# Shaping a nanobody against an ABM domain protein

The starting design was a nanobody (VHH) modelled against an ABM domain-containing protein from Bacteroidota. Its CDR2 and CDR3 loops lay along a target helix, with CDR3 also reaching onto nearby strands.

Target sequence: MISVIVTYQIKPEFVEQNKENIQAFLNDFEQLDASKFKYNVFVKEDGVSFVHYSQYSDEEMQNMLLNIKSFKAFQQMRDESGLNDSHRVEILQSIGSKGNLG

Starting nanobody: QWQLVESGGGLVQAGGSLRLSCTASGFSISINGMGWYRQTAGNEREWVALIISDGITKYADSVKGRFTISRDNAKNTVYLQMNSLKPEDTAVYYCTARVEIGPYYAEKYWGQGTPVTVSS

Here is the predicted structure of the unmutated complex.
């Protein structure tokens, strides 16, 4: 089980485009085996700080997801038109989870 | 060693056109994001255009409809076609590359710049 949190800030004028880019890759993730990953995206109350929380069953699923064209497009546009110095990636060890929202 | 070399800058009259070129060595532009920035004296570098690995292009509002970014993968070269030039387009133009160095990280590479002067 691989768990990753990615955080970054986006220039206000790019926020709507960033949300559109995120919806595009989430739609393309529908072709992946949904039992092998989870991918959640949040925006903080400031409206410009984004958090991506994801989990993968293994590195193969992670690599497959990260190489989807729409995800690559998102990464490139974020890095060229966003606040590049804000980008952080943390690999997490899962301790456990509880609950099911359905 | 990775390098970006810009060319094609110069002096042009308002309303004229220039085509900037940027040739990469040491890496392939086909799998990387490529872009152009510009800088006037005393100011920060300003984003101009972006072309990503799947060919999607984006432009700053100030150049939209006048500038076109493109690439030739066989020549490992990215271009900026600048039409209907205005004096406010006067700047040093920098080619940039976003090169992946891991699944979540990339480095940004800059060329040395090519000056463009647009006279009235």
């Amino acid at each position: 089980m691989i768990s990753v949190i990615v955080t970054y800030q986006i220039k206000p004028e790019f926020v709507e485009q960033n949300k559109e880019n995120i919806q595009a890759f989430l739609n393309d993730f529908e072709q992946l085996d949904a039992s092998k990953f989870k991918y959640n995206v949040f925006v903080k109350e400031d409206g410009v700080s984004f958090v991506h929380y994801s989990q993968y069953s293994d590195e193969e699923m992670q690599n497959m997801l990260l190489n989807i064209k729409s995800f690559k497009a998102f990464q490139q546009m974020r890095d060229e038109s966003g606040l590049n110095d804000s980008h952080r990636v943390e690999i997490l060890q899962s301790i456990g989870s509880k609950g099911n929202l359905g | 060693q990775w390098q970006l070399v810009e060319s094609g800058g110069g002096l042009v009259q308002a309303g004229g056109s220039l085509r900037l070129s940027c040739t990469a060595s040491g890496f392939s532009i086909s799998i990387n994001g490529m872009g152009w920035y510009r800088q006037t004296a005393g100011n920060e570098r300003e984003w101009v255009a972006l072309i990503i690995s799947d060919g999607i292009t984006k432009y700053a509002d100030s150049v939209k409809g006048r500038f076109t970014i493109s690439r030739d993968n066989a020549k490992n070269t990215v271009y900026l076609q600048m039409n209907s030039l205005k004096p406010e387009d006067t700047a040093v133009y920098y080619c940039t590359a976003r090169v992946e160095i891991g699944p979540y990280y990339a480095e940004k590479y800059w060329g040395q710049g090519t000056p463009v002067t647009v006279s009235s």

Structures and outcomes were computed, not measured: each effect reflects how a model rated the predicted interface. Numbering runs sequentially along each chain, without an antibody scheme.

In CDR2, binder L50, I52 and S53 met the helical face bearing target A73, Q76, M77 and E80. In CDR3, binder R98, E100 and K108 formed salt bridges with target D79, K72 and E80, respectively. Binder Y104 rested against target V4, V6, L66 and V89 and hydrogen-bonded to Q62. Each variant was made from, and compared with, the best design so far, called the parent.

## 1. S53T, D54S and Y105L

Together, S53T, D54S and Y105L left predicted affinity about the same. Threonine retains a hydroxyl, and binder T53 kept the hydrogen bonds to target Q76 while adding packing. Position 54 lost only a faint touch on target A73. Leucine at 105 gave up tyrosine's packing and hydrogen bond with target V89, so these were perhaps dispensable or compensated. The parent was kept.

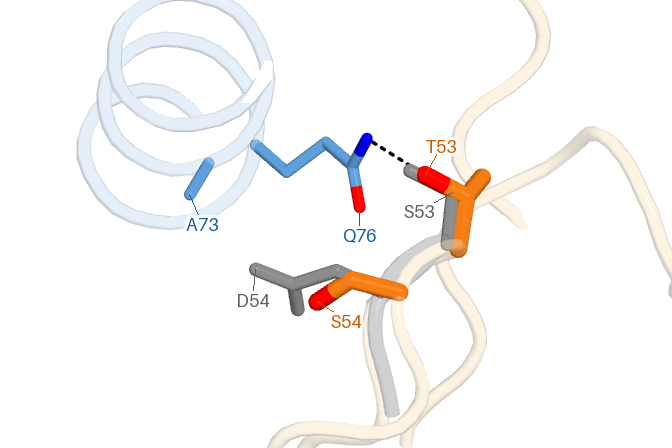
S53T and D54S near target A73 and Q76, with old side chains gray, new ones orange and target residues blue. Here and below, any dashes link polar atoms that lie close in one sampled model; a bond that most other predictions lack is treated as absent in the text.

## 2. L50N and R98K

Combining L50N with R98K brought a large predicted loss. Binder L50 had packed against target M77 and E80, while R98 lay along target Q75 and Q76 and paired with D79. The variant could not be placed reliably, so its contacts could not apportion the loss. Neither change was retained.

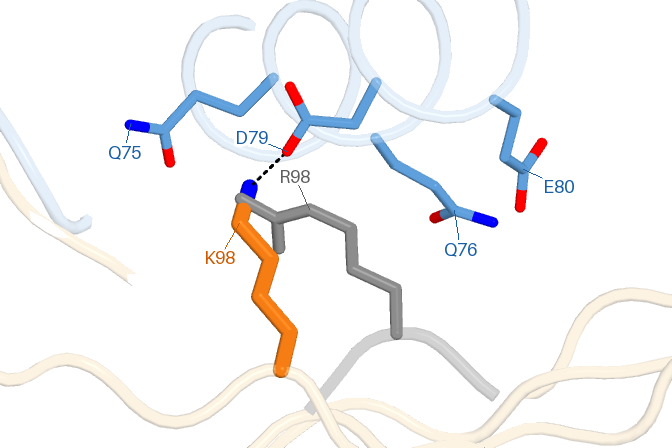
R98K beside target Q75, Q76, D79 and E80.

## 3. I101T

The I101T variant scored level with the parent. Although in CDR3, neither side chain made steady contact with the target, which probably explains why added polarity mattered little. The parent stayed.

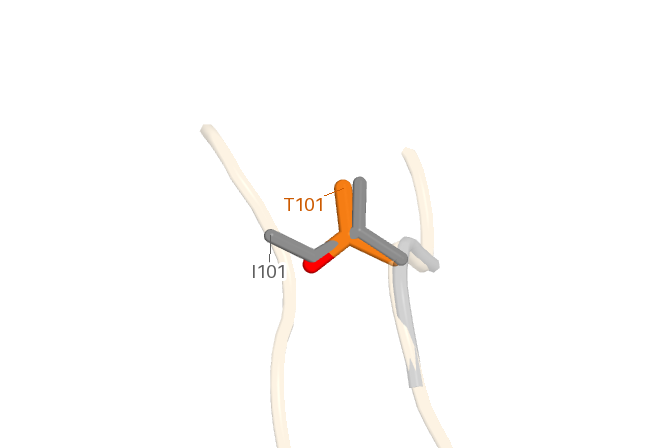
I101T, with no target residue near enough to draw.

## 4. Y104I

With Y104I, predicted affinity decreased sharply, and the change was dropped. Tyrosine had offered a broad ring to the hydrophobic patch of target V4, V6, L66 and V89, plus a hydrogen bond to Q62. No dependable pose emerged for the variant. Isoleucine is shorter and has no hydroxyl, suggesting that hydrophobicity alone was insufficient.

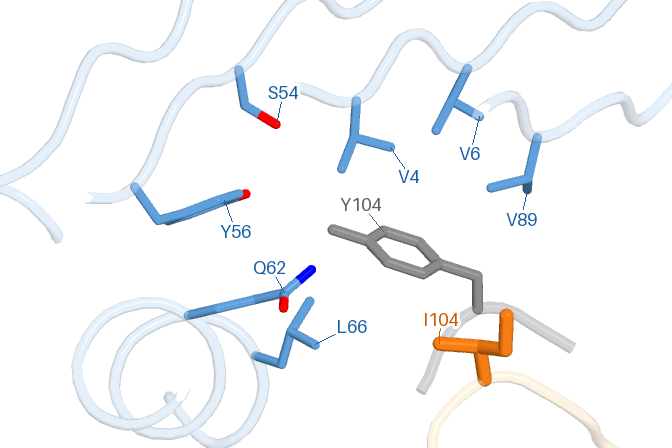
Y104I among target V4, V6, Q62, L66 and V89.

## 5. I52T, K58A and E107R

The changes I52T, K58A and E107R produced a predicted gain. In CDR2, the smaller T52 kept target A73 but released Q76 and M77, and binder A58 lost lysine's hydrogen bond to target Q17 and its packing against M77. Position 107 in CDR3 had no steady contact either way.

Elsewhere, binder M34 gained a backbone hydrogen bond to target Q76, and binder I56 met target A73. Smaller side chains may have let the loops settle differently, but no single change can take the credit. This variant became the parent.

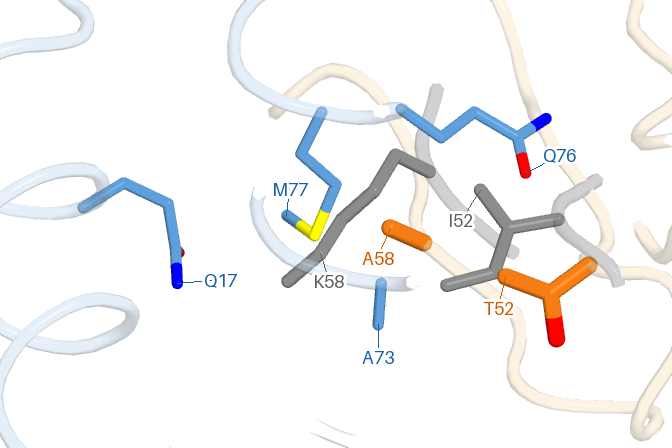
I52T and K58A with target Q17, A73, Q76 and M77.

## 6. L50T

L50T was expected to hurt binding. The parent's leucine packed against target Q76 and M77, whereas threonine touched Q76 and E80. A shorter, more polar side chain probably covered the nonpolar methionine less well. Leucine stayed.

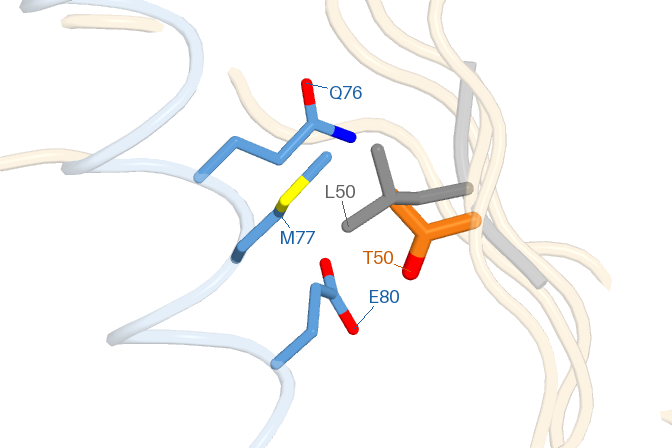
L50T beside target Q76, M77 and E80.

## 7. G33T, R98Y and Y104D

A variant carrying G33T, R98Y and Y104D scored far below the parent and was discarded. Its pose was uncertain. Binder G33 in CDR1 had only grazed target Q76, but R98Y removed the charge paired with target D79, and Y104D put a carboxylate where a ring had covered hydrophobic residues. Any of these changes could have contributed.

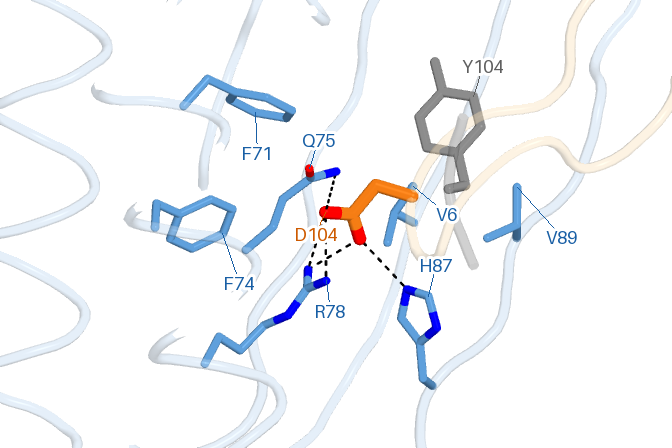
Y104D with target V6, F71, F74, Q75, R78, H87 and V89.

## 8. A58F and Y104T

Predicted affinity decreased steeply with A58F and Y104T, and neither was kept. No reliable placement was found. Binder A58 had no steady target contact, while threonine at 104 was probably too short to span target V4, V6, L66 and V89. Added bulk at 58 may also have mattered.

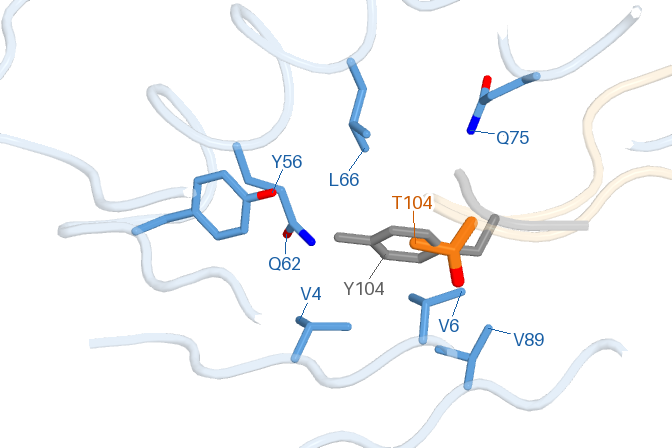
Y104T near target V4, V6, Q62, L66 and V89.

## 9. K108N

K108N made no appreciable difference to predicted affinity. This CDR3 position traded its salt bridge with target E80 for a hydrogen bond, suggesting that a neutral polar partner could suffice. Binder R98 gained packing against target D79, while framework W47 lost target F14. The parent remained.

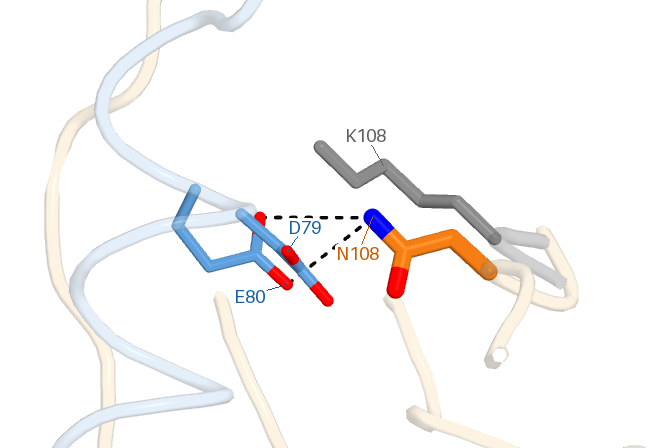
K108N beside target D79 and E80.

## 10. I31T and D54E

The pair I31T and D54E was expected to help. In CDR1, T31 brushed target Q76, where isoleucine had made no steady contact. In CDR2, E54 lost aspartate's contact with target K69. These local differences hardly explain the gain.

In the framework, Y37 exchanged its earlier contacts with target E80 for hydrogen bonds to the backbone of E80 and G82, and binder W47 met target S81. Binder M34 lost its bond to target Q76. The gain may have come from this reseating, and both changes were carried forward.

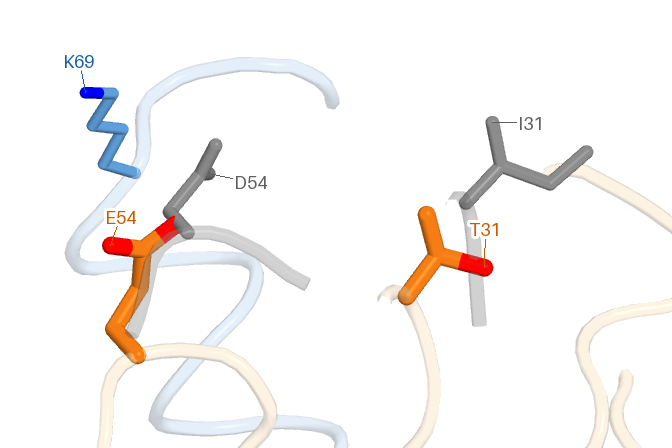
D54E and I31T, shown with target K69.

## 11. A58L and Y104V

A large predicted loss followed A58L and Y104V. Binder L58 gained packing against target Q17 and M77, but binder V104 reached only target V89, losing the rest of the patch and the Q62 hydrogen bond. Neighbouring binder P103 also lost its backbone bond to target Q75. Given Y104I, the missing tyrosine was a likely cause. The parent stood.

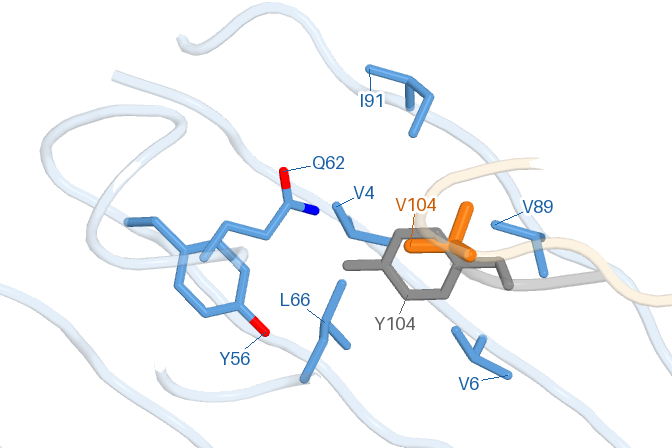
Y104V among target V4, V6, Q62, L66 and V89.

## 12. G33N, L50Q and T96H

Introduced together, G33N, L50Q and T96H scored far below the parent and were set aside. All three binder positions had been near target E80: G33 grazed it, T96 in CDR3 hydrogen-bonded to it, and L50 packed against it along with target F14, M77 and S81. Crowding or added polarity may have disrupted this region, but there was no trustworthy pose to check.

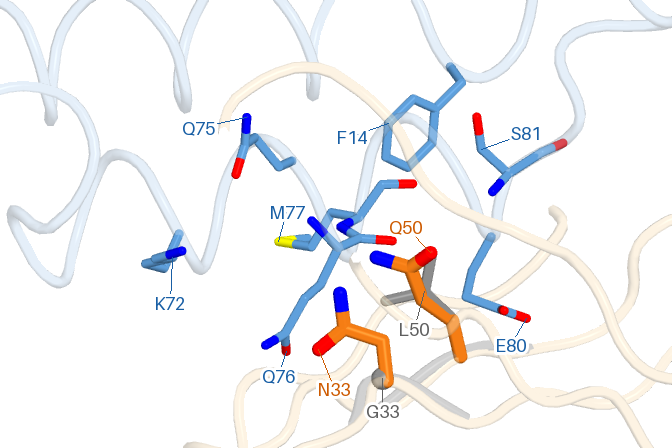
L50Q and G33N laid onto the parent's pose, near target F14, Q76, M77, E80 and S81.

## 13. M34N, E100D and Y105P

M34N, E100D and Y105P together were expected to hurt greatly. Binder M34 had lightly touched target E80, binder E100 had paired with target K72, and binder Y105 had leaned on target V89. Aspartate has less reach than glutamate, and proline could distort the loop beside binder Y104. With the pose unresolved, these remained guesses. None was kept.

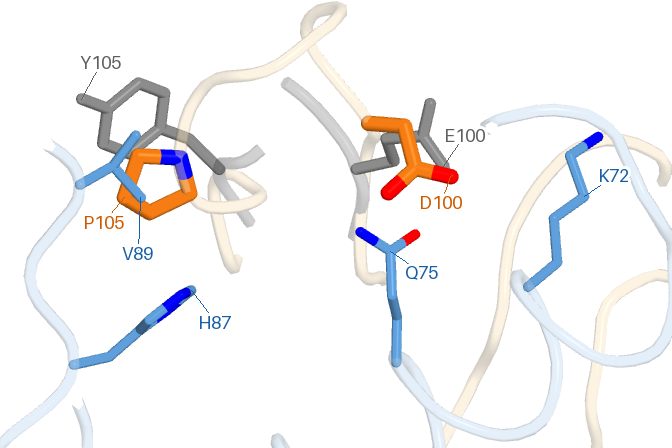
Y105P and E100D with target K72, Q75, H87 and V89.

## 14. R98K

On its own, R98K decreased predicted affinity sharply. Arginine had packed along target Q75, Q76, D79 and E80, forming a salt bridge with D79. Lysine packed only against D79 and moved its salt bridge to E80, while binder Y37 lost its bonds to the target backbone. Positive charge was apparently not enough without arginine's length and flat guanidinium group. R98 stayed.

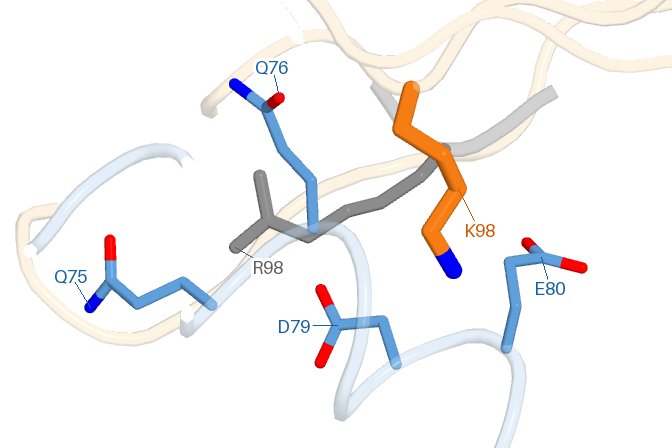
R98K against target Q75, Q76, D79 and E80.

## 15. G33A

Predicted affinity increased with G33A. Glycine had barely reached target Q76 and E80, whereas alanine packed against Q76, its methyl group plausibly filling a small gap. Binder R98 also no longer sat close to the like-charged target R78. This variant became the parent.

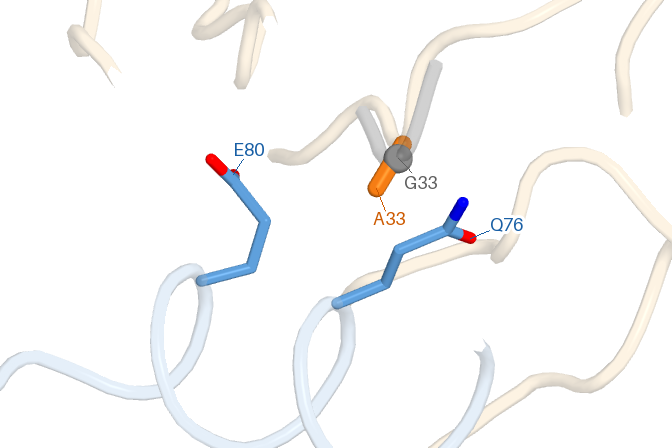
G33A beside target Q76 and E80.

## 16. T57I and Y104V

T57I with Y104V gave a large predicted loss and was not retained. Position 57 in CDR2 lost only a glancing contact with target M77. Binder V104 held target L66 and V89 but missed V4, V6 and Q62, again suggesting that a short side chain could not cover this site.

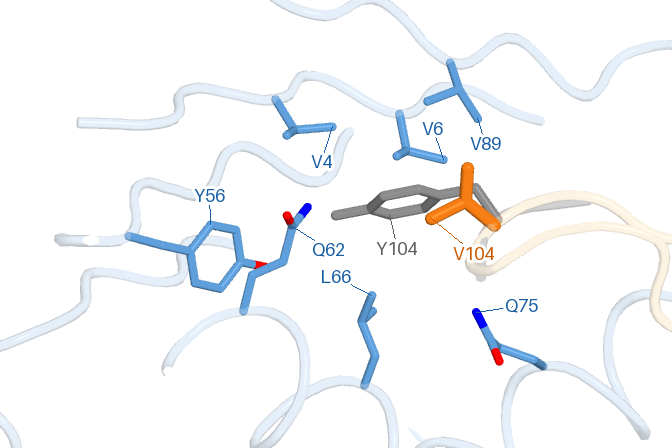
Y104V with target V4, V6, Q62, L66 and V89.

## 17. T52Y

The T52Y variant scored far below the parent. Tyrosine kept threonine's packing against target Q76 and M77 and added E80. However, binder W47 lost target F14 and S81, and binder Y37 lost its bond to target G82. The bulky ring may have gained local contact by displacing the framework. Threonine was kept.

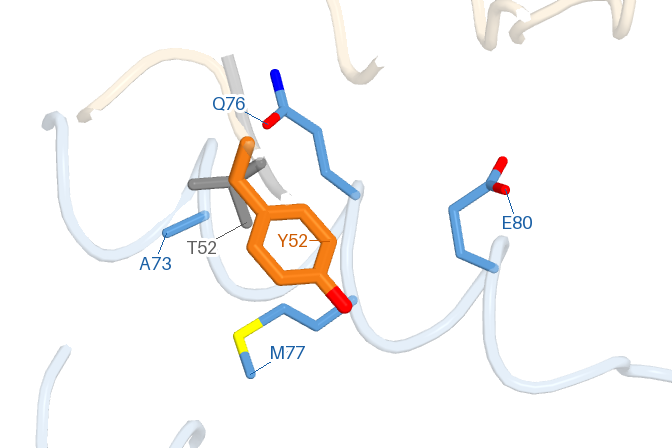
T52Y near target A73, Q76, M77 and E80.

## 18. T31S

T31S was expected neither to help nor to hurt. Both side chains merely skimmed target Q76, so threonine's extra methyl group seemed to contribute little. The parent was unchanged.

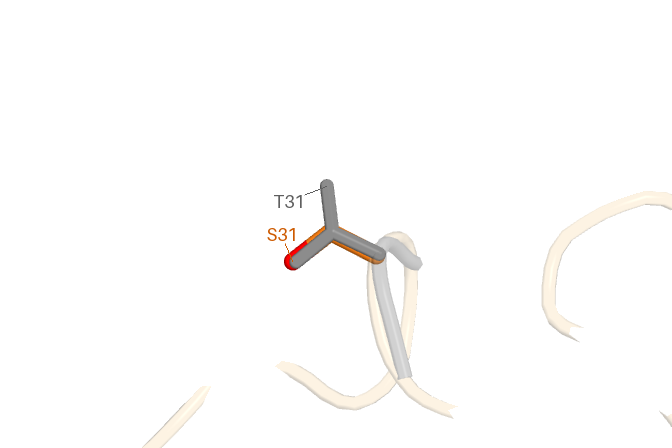
T31S, with no target residue close enough to show.

## 19. G35D

G35D caused a large predicted loss and was dropped. This CDR1 glycine had just touched target E80, and aspartate pressed a second negative charge against it. Binder Y37 lost its bonds to the backbone of target E80 and G82, and binder W47 lost target F14. Repulsion, crowding or both were probably responsible.

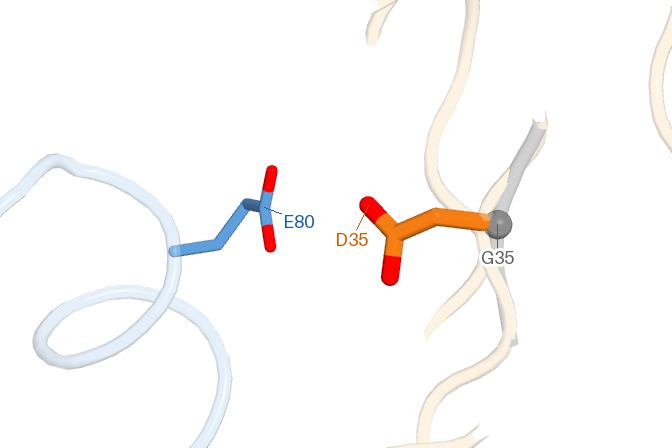
G35D beside target E80, with the parent laid onto the variant's pose.

## What this target wants from a binder

The best design was variant 15, which carried I31T, G33A, I52T, D54E, K58A and E107R. It scored far above the start, and its interface was predicted with confidence.

Final nanobody: QWQLVESGGGLVQAGGSLRLSCTASGFSISTNAMGWYRQTAGNEREWVALITSEGITAYADSVKGRFTISRDNAKNTVYLQMNSLKPEDTAVYYCTARVEIGPYYARKYWGQGTPVTVSS

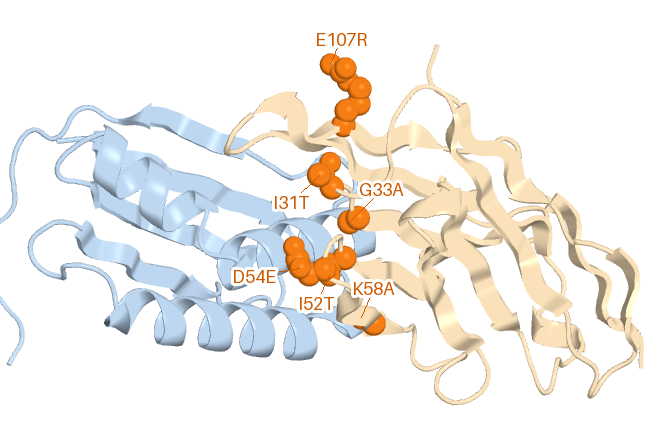
The final complex, with the target pale blue, the binder pale orange and side chains that differ from the start as orange spheres.

The predictions favored two anchors in CDR3: tyrosine at 104, covering target V4, V6, L66 and V89 while bonding to Q62, and arginine at 98, lying along the helix and pairing with target D79. They also favored leucine at 50 against target M77, alanine at 33 against target Q76, and a modest side chain such as threonine at 52. Framework Y37 and W47 supported this arrangement around target F14 and E80 to G82, though neither was changed directly. Binder positions 31, 53, 54, 101, 105 and 108 tolerated at least some substitution.

The predictions argued against shortening binder Y104 or L50, swapping R98 for lysine, placing a bulky ring at 52, or putting an acid at 35 beside target E80. Overall, they favored preserving the anchors and keeping side chains compact where the helix passed closest.